Mutating a nanobody against a zinc ABC transporter ATP-binding protein

The target is the zinc ABC transporter ATP-binding protein from Sporomusaceae.

Target sequence: MNVFELNDISFSYLQGNVVFEKVTMTIPKGRFLAMVGPNGAGKSTLLKLCVGLLKPNSGVVKVFDTPISQYKDWSKVVYIAQQTLRDRNFPVTVEEVVAMGRVAAVGIGGKLKNADHEMIEEAISTVGLQNLRRRMIGELSGGQQQRVAIAKALAAKPEALLLDEATSGVDTETREAIYDLLRNINRMSGTSIIMVSHDVERIVRYADDIASIDGGLSYYGTASAFQCQCDLRKGNITGQVEWGKRSHA

Starting nanobody, numbered sequentially rather than by an antibody scheme: QVQLQESGGGLVQAGGSLRLSCAASGSIYSIQYTDWDRQAPGKQRELVATIFSSGRLYYADSVKGRFTISRDNAKNTVYLQMNSLKPEDTAVYYCNALIAIKPGIEGDYWGQGTQVTVSS

Backbone model:
């Protein structure tokens, strides 16, 4: 079973800048996929196409093996947009933001019950913020705000979690802690994770699979195969992974 | 395709009033909150007021008692009533909202901004 499938997807913005031409890919359920590539290459655009925030000019998107136009069970999918919480000094607490994840999941008019409050507490604990639950979002570091966004998503109990540059603007050690957290969530719950990152050097050590976006889909395969190709091409260079070219068709 | 459209800006004398509107259109499942932000020339953008889906309100200290945020759910429109305007209120005012098009699929949406100018 696939969480997402793209069949011959073409997409351009209104000014004629072509982003994708006939991209085909399938994303198996239960994997941690990293989408990597240069800024502006279309990584975020691909995620938005997967969740219906953008409509392709041609081709078909499927969500959990169902054409997106017919897909209805959106409670299984959570998308964390780039720059959602970090650009604002917003007057809300950690627990209030995480609770928003339960409101969306229980549906219209639903009242939060004891079970929902337990899910909120569990989500906060999973991301390591239990001691900060009453803190205002504006008082948190960028990495802590990212953990709040992840906790909000976890509270909805998704089967697929899509993250769009969730580690942008934080230091390397904080980014790796977020990657490790996401890997643990994937391993513990089987939740499918798709993450856009420009930090290919580090995320390849945490992901199962890599999709490299540069003028379309230039590589798609396991992270181990990606690292092996990069290491071979660099042969004599230590300490850096170069962004690879297409390794198979 | 969700869009936010501001209106109601303009030129007004100090002590006067303006009412800004922010209309949301498109496929909307829910709106978690709507903000009014402003940016004066040479200054950083600042949060002015927020209305949450719960009805909870927030105001910046600089506008408390003078500005009122409200909404009309039938029109998907949020208003900012600005009374007792001062030259310091001169700025481009932006509408921003966290809007879900589906459960779990949220995005931040911004309007284009509307100019408010308060002459002394």
């Amino acid at each position: 079973m696939n969480v997402f499938e793209l069949n011959d997807i073409s997409f351009s913005y209104l000014q004629g800048n072509v982003v994708f031409e006939k991209v085909t890919m399938t994303i198996p359920k239960g994997r941690f996929l990293a989408m990597v590539g240069p800024n502006g290459a279309g990584k975020s655009t691909l995620l938005k196409l997967c969740v219906g925030l953008l409509k392709p000019n041609s081709g078909v998107v499927k969500v959990f093996d169902t054409p997106i136009s017919q897909y209805k069970d959106w409670s299984k999918v959570v998308y964390i947009a780039q720059q959602t919480l970090r650009d604002r000094n917003f007057p809300v607490t950690v627990e209030e933001v995480v609770a928003m994840g339960r409101v969306a999941a229980v549906g219209i008019g639903g009242k939060l019950k004891n079970a929902d409050h337990e899910m909120i507490e569990e989500a906060i604990s999973t991301v390591g913020l239990q001691n900060l639950r009453r803190r205002m979002i504006g008082e948190l570091s960028g990495g802590q705000q990212q953990r709040v966004a992840i906790a909000k998503a976890l509270a909805a109990k998704p089967e697929a979690l899509l993250l769009d540059e969730a580690t942008s603007g934080v230091d390397t050690e904080t980014r790796e802690a977020i990657y490790d957290l996401l890997r643990n969530i994937n391993r513990m719950s089987g939740t499918s994770i798709i993450m856009v990152s420009h930090d290919v050097e580090r995320i390849v050590r945490y992901a199962d699979d890599i999709a490299s976006i540069d003028g379309g889909l230039s590589y798609y395969g396991t992270a181990s195969a990606f690292q092996c190709q990069c290491d071979l091409r660099k042969g004599n260079i230590t300490g850096q992974v170069e962004w690879g070219k297409r390794s198979h068709a | 395709q969700v869009q936010l459209q501001e209106s109601g800006g303009g030129l007004v004398q100090a002590g006067g009033s303006l009412r800004l509107s922010c209309a949301a259109s498109g496929s909307i499942y829910s709106i978690q909150y709507t903000d009014w932000d402003r940016q004066a020339p040479g200054k950083q953008r600042e949060l002015v007021a927020t209305i949450f889906s719960s009805g909870r309100l927030y105001y910046a200290d600089s506008v408390k008692g003078r500005f009122t945020i409200s909404r009309d759910n039938a029109k998907n429109t949020v208003y900012l009533q600005m009374n007792s305007l001062k030259p310091e209120d001169t700025a481009v005012y932006y509408c921003n909202a966290l809007i879900a098009i589906k459960p779990g699929i949220e995005g931040d949406y911004w309007g284009q901004g509307t100019q408010v100018t308060v002459s002394s």

All structures and effects on binding described here are computed predictions, not laboratory measurements.

The first candidate carries R56Y in CDR2, and the binder is predicted to end up binding worse than the starting design, our initial reference. The arginine hydrogen-bonds to the backbone of target P91 and forms a salt bridge with target E96. Tyrosine only grazes target P91 and V92, so the ring probably offers too little to replace those polar contacts.

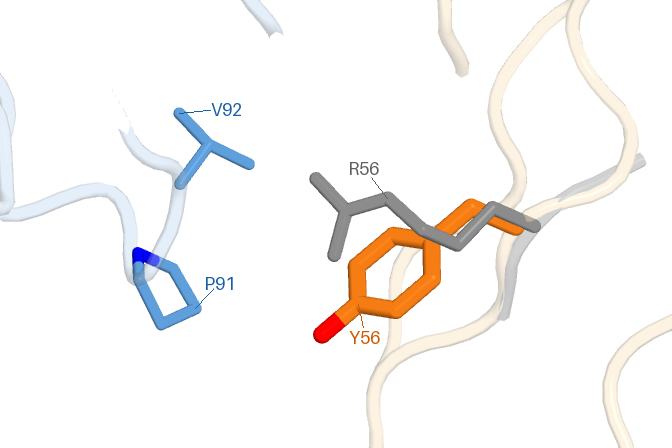
R56Y near target P91 and V92, with the old binder laid onto the new pose, the old side chain gray, the new one orange and target residues blue. The close-ups each come from a single predicted structure, whose polar contacts are dashed; the discussion ignores those that don't recur across predictions.

After N96Q in CDR3, the binder is expected to match the reference in affinity. Both amides hydrogen-bond to target R88, so the extra methylene seems tolerated but adds nothing. N96 stays.

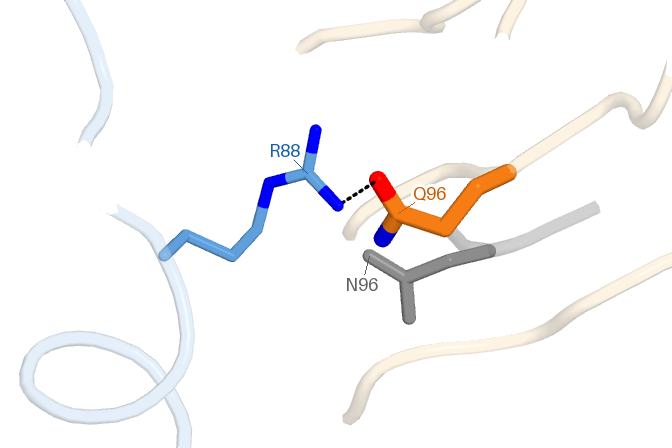
N96Q beside target R88.

Following L98F in CDR3, the modelled complex shows impaired binding. Leucine and phenylalanine alike only brush target K152. Elsewhere, binder Q32 gains a hydrogen bond to that lysine and binder D35 loses contact with target F90. The ring finds no new surface to cover, though the contacts do not clearly explain the loss.

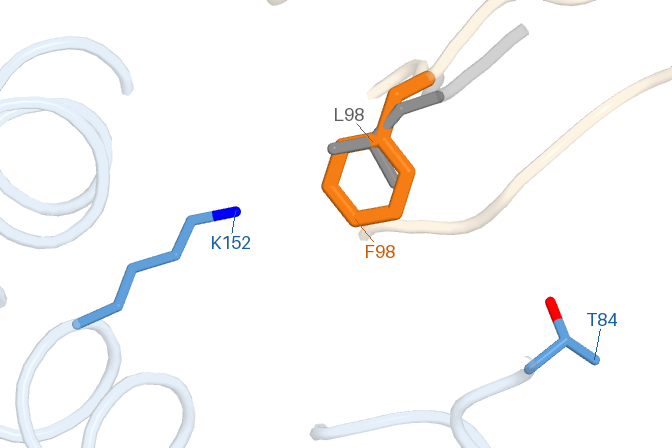
L98F with target T84 and K152.

Against the reference, L98I likely ties on predicted binding. Isoleucine has no stable target contact, so leucine's faint touch on target K152 appears dispensable. Binder D35 again leaves target F90, which argues against blaming that change for the phenylalanine result. L98 stays.

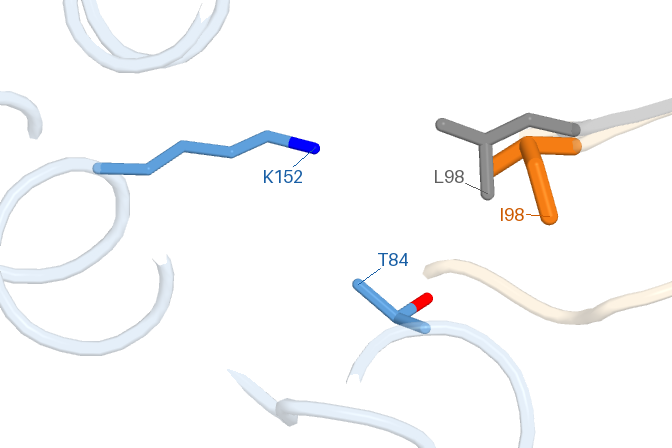
L98I with target T84 and K152.

With I101A in CDR3, the binder is predicted to bind about as well as before. Isoleucine rests against target L53, whereas alanine scarcely reaches it, so this hydrophobic contact apparently contributes little. The reference is unchanged.

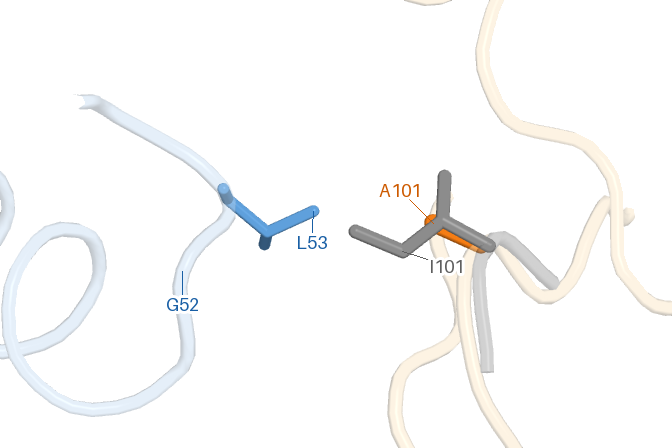
I101A near target G52 and L53.

After Y33S in CDR1, the binder shows a loss in computed affinity. Tyrosine lies against target F90; serine gives that up and hydrogen-bonds to target R88 instead. A small polar contact seems a poor exchange for burying an aromatic surface, and Y33 is kept.

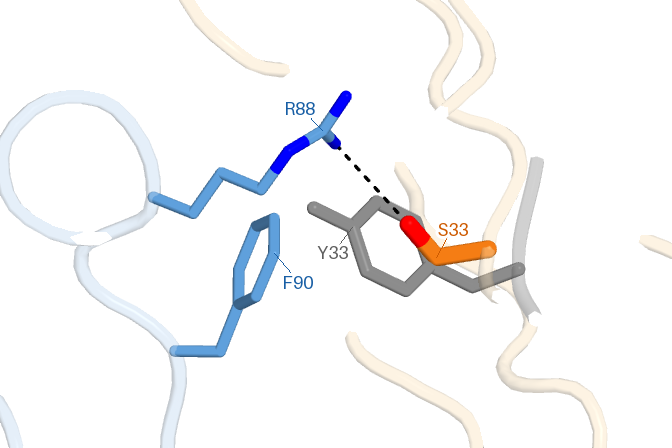
Y33S with target R88 and F90.

Following Q32I in CDR1, the complex shows improved binding in the prediction. Glutamine makes only glancing contact with target M100, while isoleucine settles against both M100 and V103, a nonpolar helical surface that plausibly suits it. Binder P103 also meets target S75, and binder D35 leaves target F90. This candidate becomes the reference.

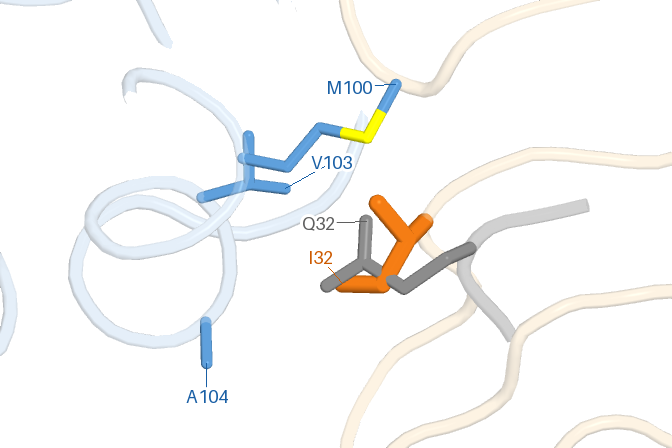
Q32I with target M100, V103 and A104.

Against this new reference, G104M in CDR3 likely loses on predicted binding. The glycine makes a backbone-to-backbone hydrogen bond with Y79, on a target strand. Methionine preserves it and adds contacts with target V78, G101 and A156. However, binder Y29 loses target A104, and binder I32 loses target M100 and V103. Despite other small gains in contact, fitting the side chain seems to unseat CDR1.

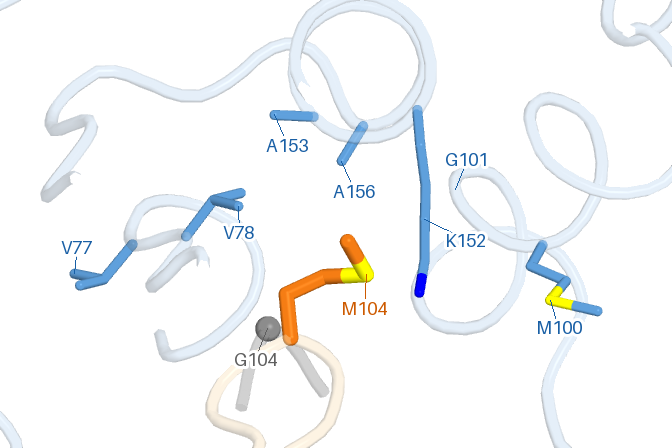
G104M among target V78, G101 and A156.

With G104K, the binder is predicted to bind far worse. The bond to target Y79 survives, and lysine lies along target S75, V78 and A156, hydrogen-bonding to the backbones of S75 and A156. Binder P103 loses target S75. The cost may come from crowding, compounded by placing a charge in a largely nonpolar recess.

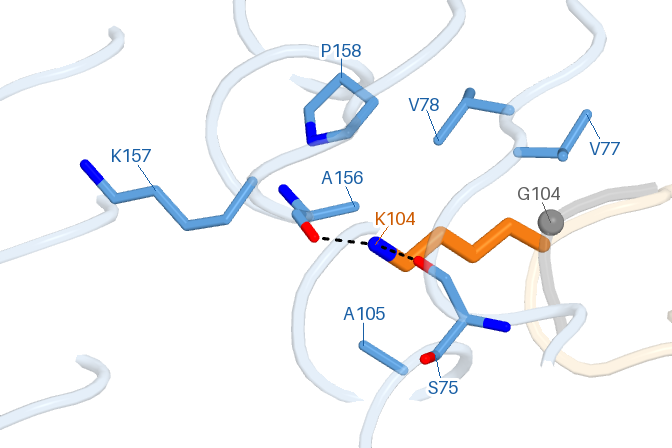
G104K among target S75, V78 and A156.

After G104Y, the binder is expected to lose affinity relative to the reference. Tyrosine also keeps the bond to target Y79, contacts target S75, V78, G101, A104 and A156, and hydrogen-bonds to the G101 backbone. Again binder P103 loses target S75. All three substitutions add contacts yet disturb others, suggesting that the loop sits best without a large side chain here. G104 stays.

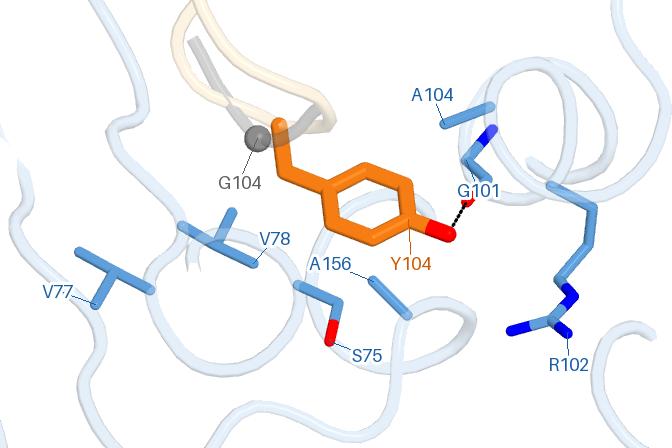
G104Y among target S75, V78, G101, A104 and A156.

Following S30I in CDR1, the modelled complex shows improved binding. Serine has no lasting contact with the target, whereas isoleucine reaches target V103, G107 and I108, and binder N73 also comes against I108. The gain probably comes from covering the nonpolar patch where the target helix gives way to a loop. The reference now carries Q32I and S30I.

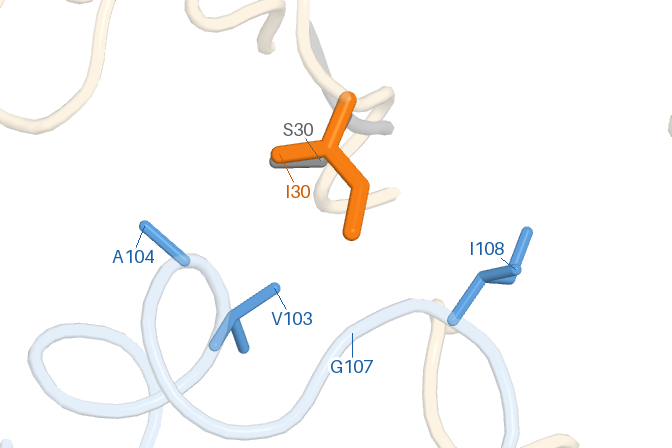
S30I with target V103, G107 and I108.

Against that reference, K102R in CDR3 likely wins on predicted binding. Both side chains lie against target W74, but arginine also hydrogen-bonds to the backbone of target V51, and binder I105 gains contact with target Y79. These additions seem to outweigh the loss of the binder R56 salt bridge to target E96 and of the contacts from binder R71 and I101 to target I108 and L53, respectively. K102R joins the reference.

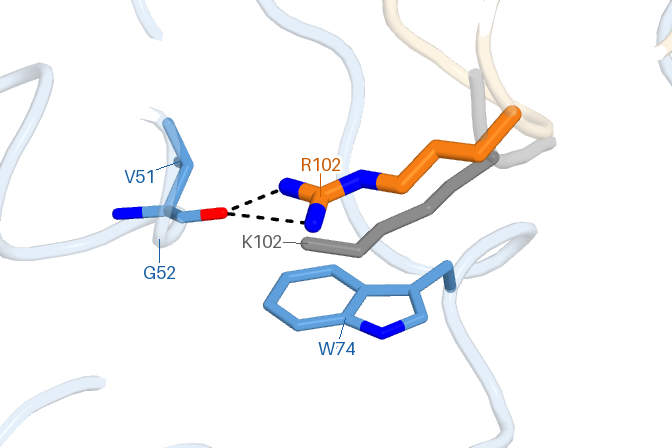
K102R with target V51, G52 and W74.

With S53T in CDR2, predicted binding ends up about where it was. Threonine's methyl turns a faint touch on target V103 into real packing, and binder R56 regains its salt bridge with target E96. Neither brings a clear benefit, so S53 stays.

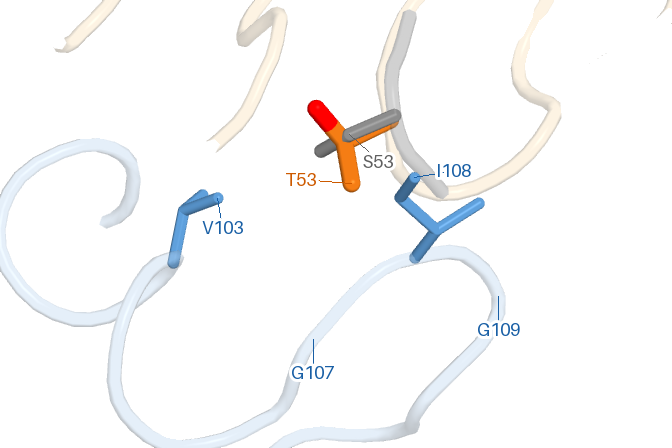
S53T near target V103, G107 and I108.

After P103K in CDR3, the binder shows a large loss in computed affinity. Proline nestles against target W74 and S75, while lysine keeps only W74. Binder R56 and I101 recover their contacts with target E96 and L53, to no avail. The size of the drop suggests that proline also holds the loop in shape, and it is retained.

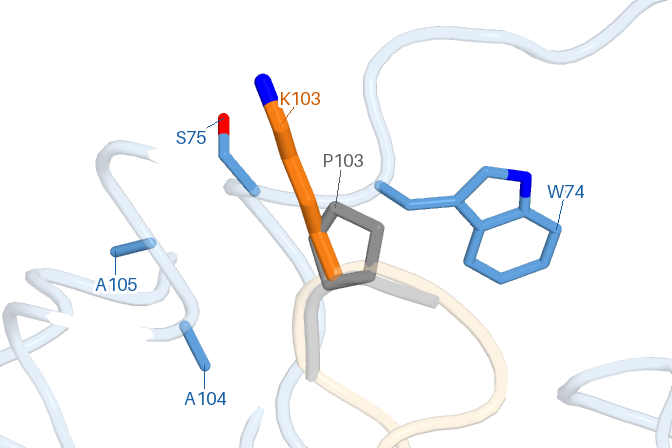
P103K beside target W74 and S75.

Following R102F, the complex is predicted to show severely impaired binding. Phenylalanine still contacts target W74 but cannot donate the hydrogen bond to target V51. Binder D35 loses its salt bridge, by now with target R86, and binder F52 loses target F90, although binder R56 regains target E96. Since lysine also lacks the V51 bond, a flexible, positively charged side chain may matter in itself. R102 stays.

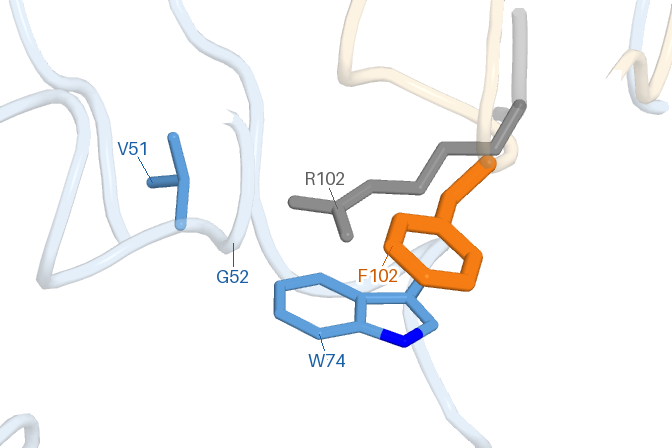
R102F with target V51, G52 and W74.

Against the reference, the reversion I32Q likely ties on predicted binding. Isoleucine now contacts just target M100; glutamine does too, and adds a hydrogen bond to its backbone. Binder I30 gains target A104 and binder R56 regains target E96, while binder D35, L47 and I105 lose target R86, F90 and Y79, respectively. Isoleucine's earlier advantage thus seems to depend on context, perhaps because binder I30 now covers target V103. I32 stays.

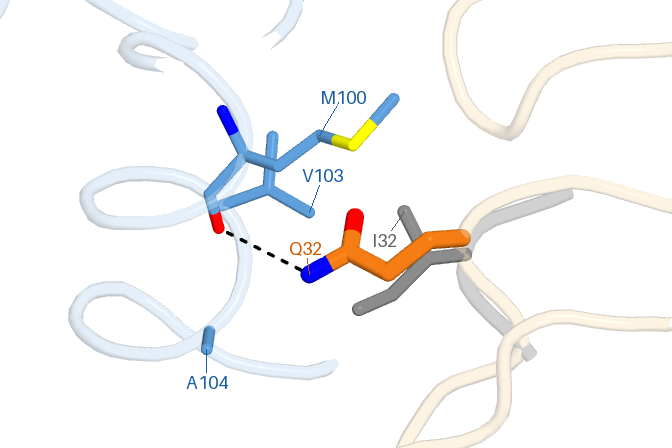
I32Q with target M100, V103 and A104.

The best design combines S30I, Q32I and K102R. It is predicted to bind far better than the starting nanobody, with a confidently modelled interface.

Final sequence: QVQLQESGGGLVQAGGSLRLSCAASGSIYIIIYTDWDRQAPGKQRELVATIFSSGRLYYADSVKGRFTISRDNAKNTVYLQMNSLKPEDTAVYYCNALIAIRPGIEGDYWGQGTQVTVSS

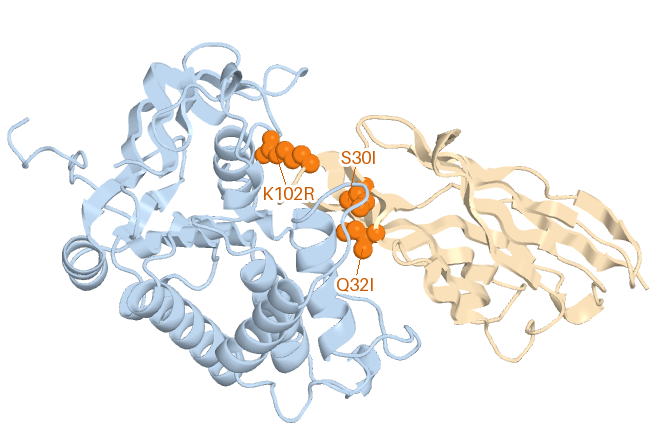
The whole final complex, with the target pale blue, the binder pale orange and the side chains that differ from the start as orange spheres.

For this target, the predictions favor nonpolar cover of the patch running from M100 to I108. Binder Y29, I30 and I32 supply it, although glutamine serves about as well at position 32 in the final background. Around target F90, P91 and V92, the favored design presents aromatic rings from Y33, F52 and Y58. Binder R56 hydrogen-bonds to the backbone of target P91, while its salt bridge to target E96 appears optional. Binder D35 and E106 pair with target R86 and K152, though neither was mutated.

In CDR3, the predictions favor arginine at 102 to reach target W74 and the V51 backbone, proline at 103, and glycine at 104 against the target's Y79 strand, with I105 covering target V51, L53 and Y79. They disfavor large side chains at binder position 104, lysine at 103, serine at 33, and the aromatic replacements tried at 56, 98 and 102. Extra contacts alone are a poor guide, particularly when they come at the expense of the loops already in place.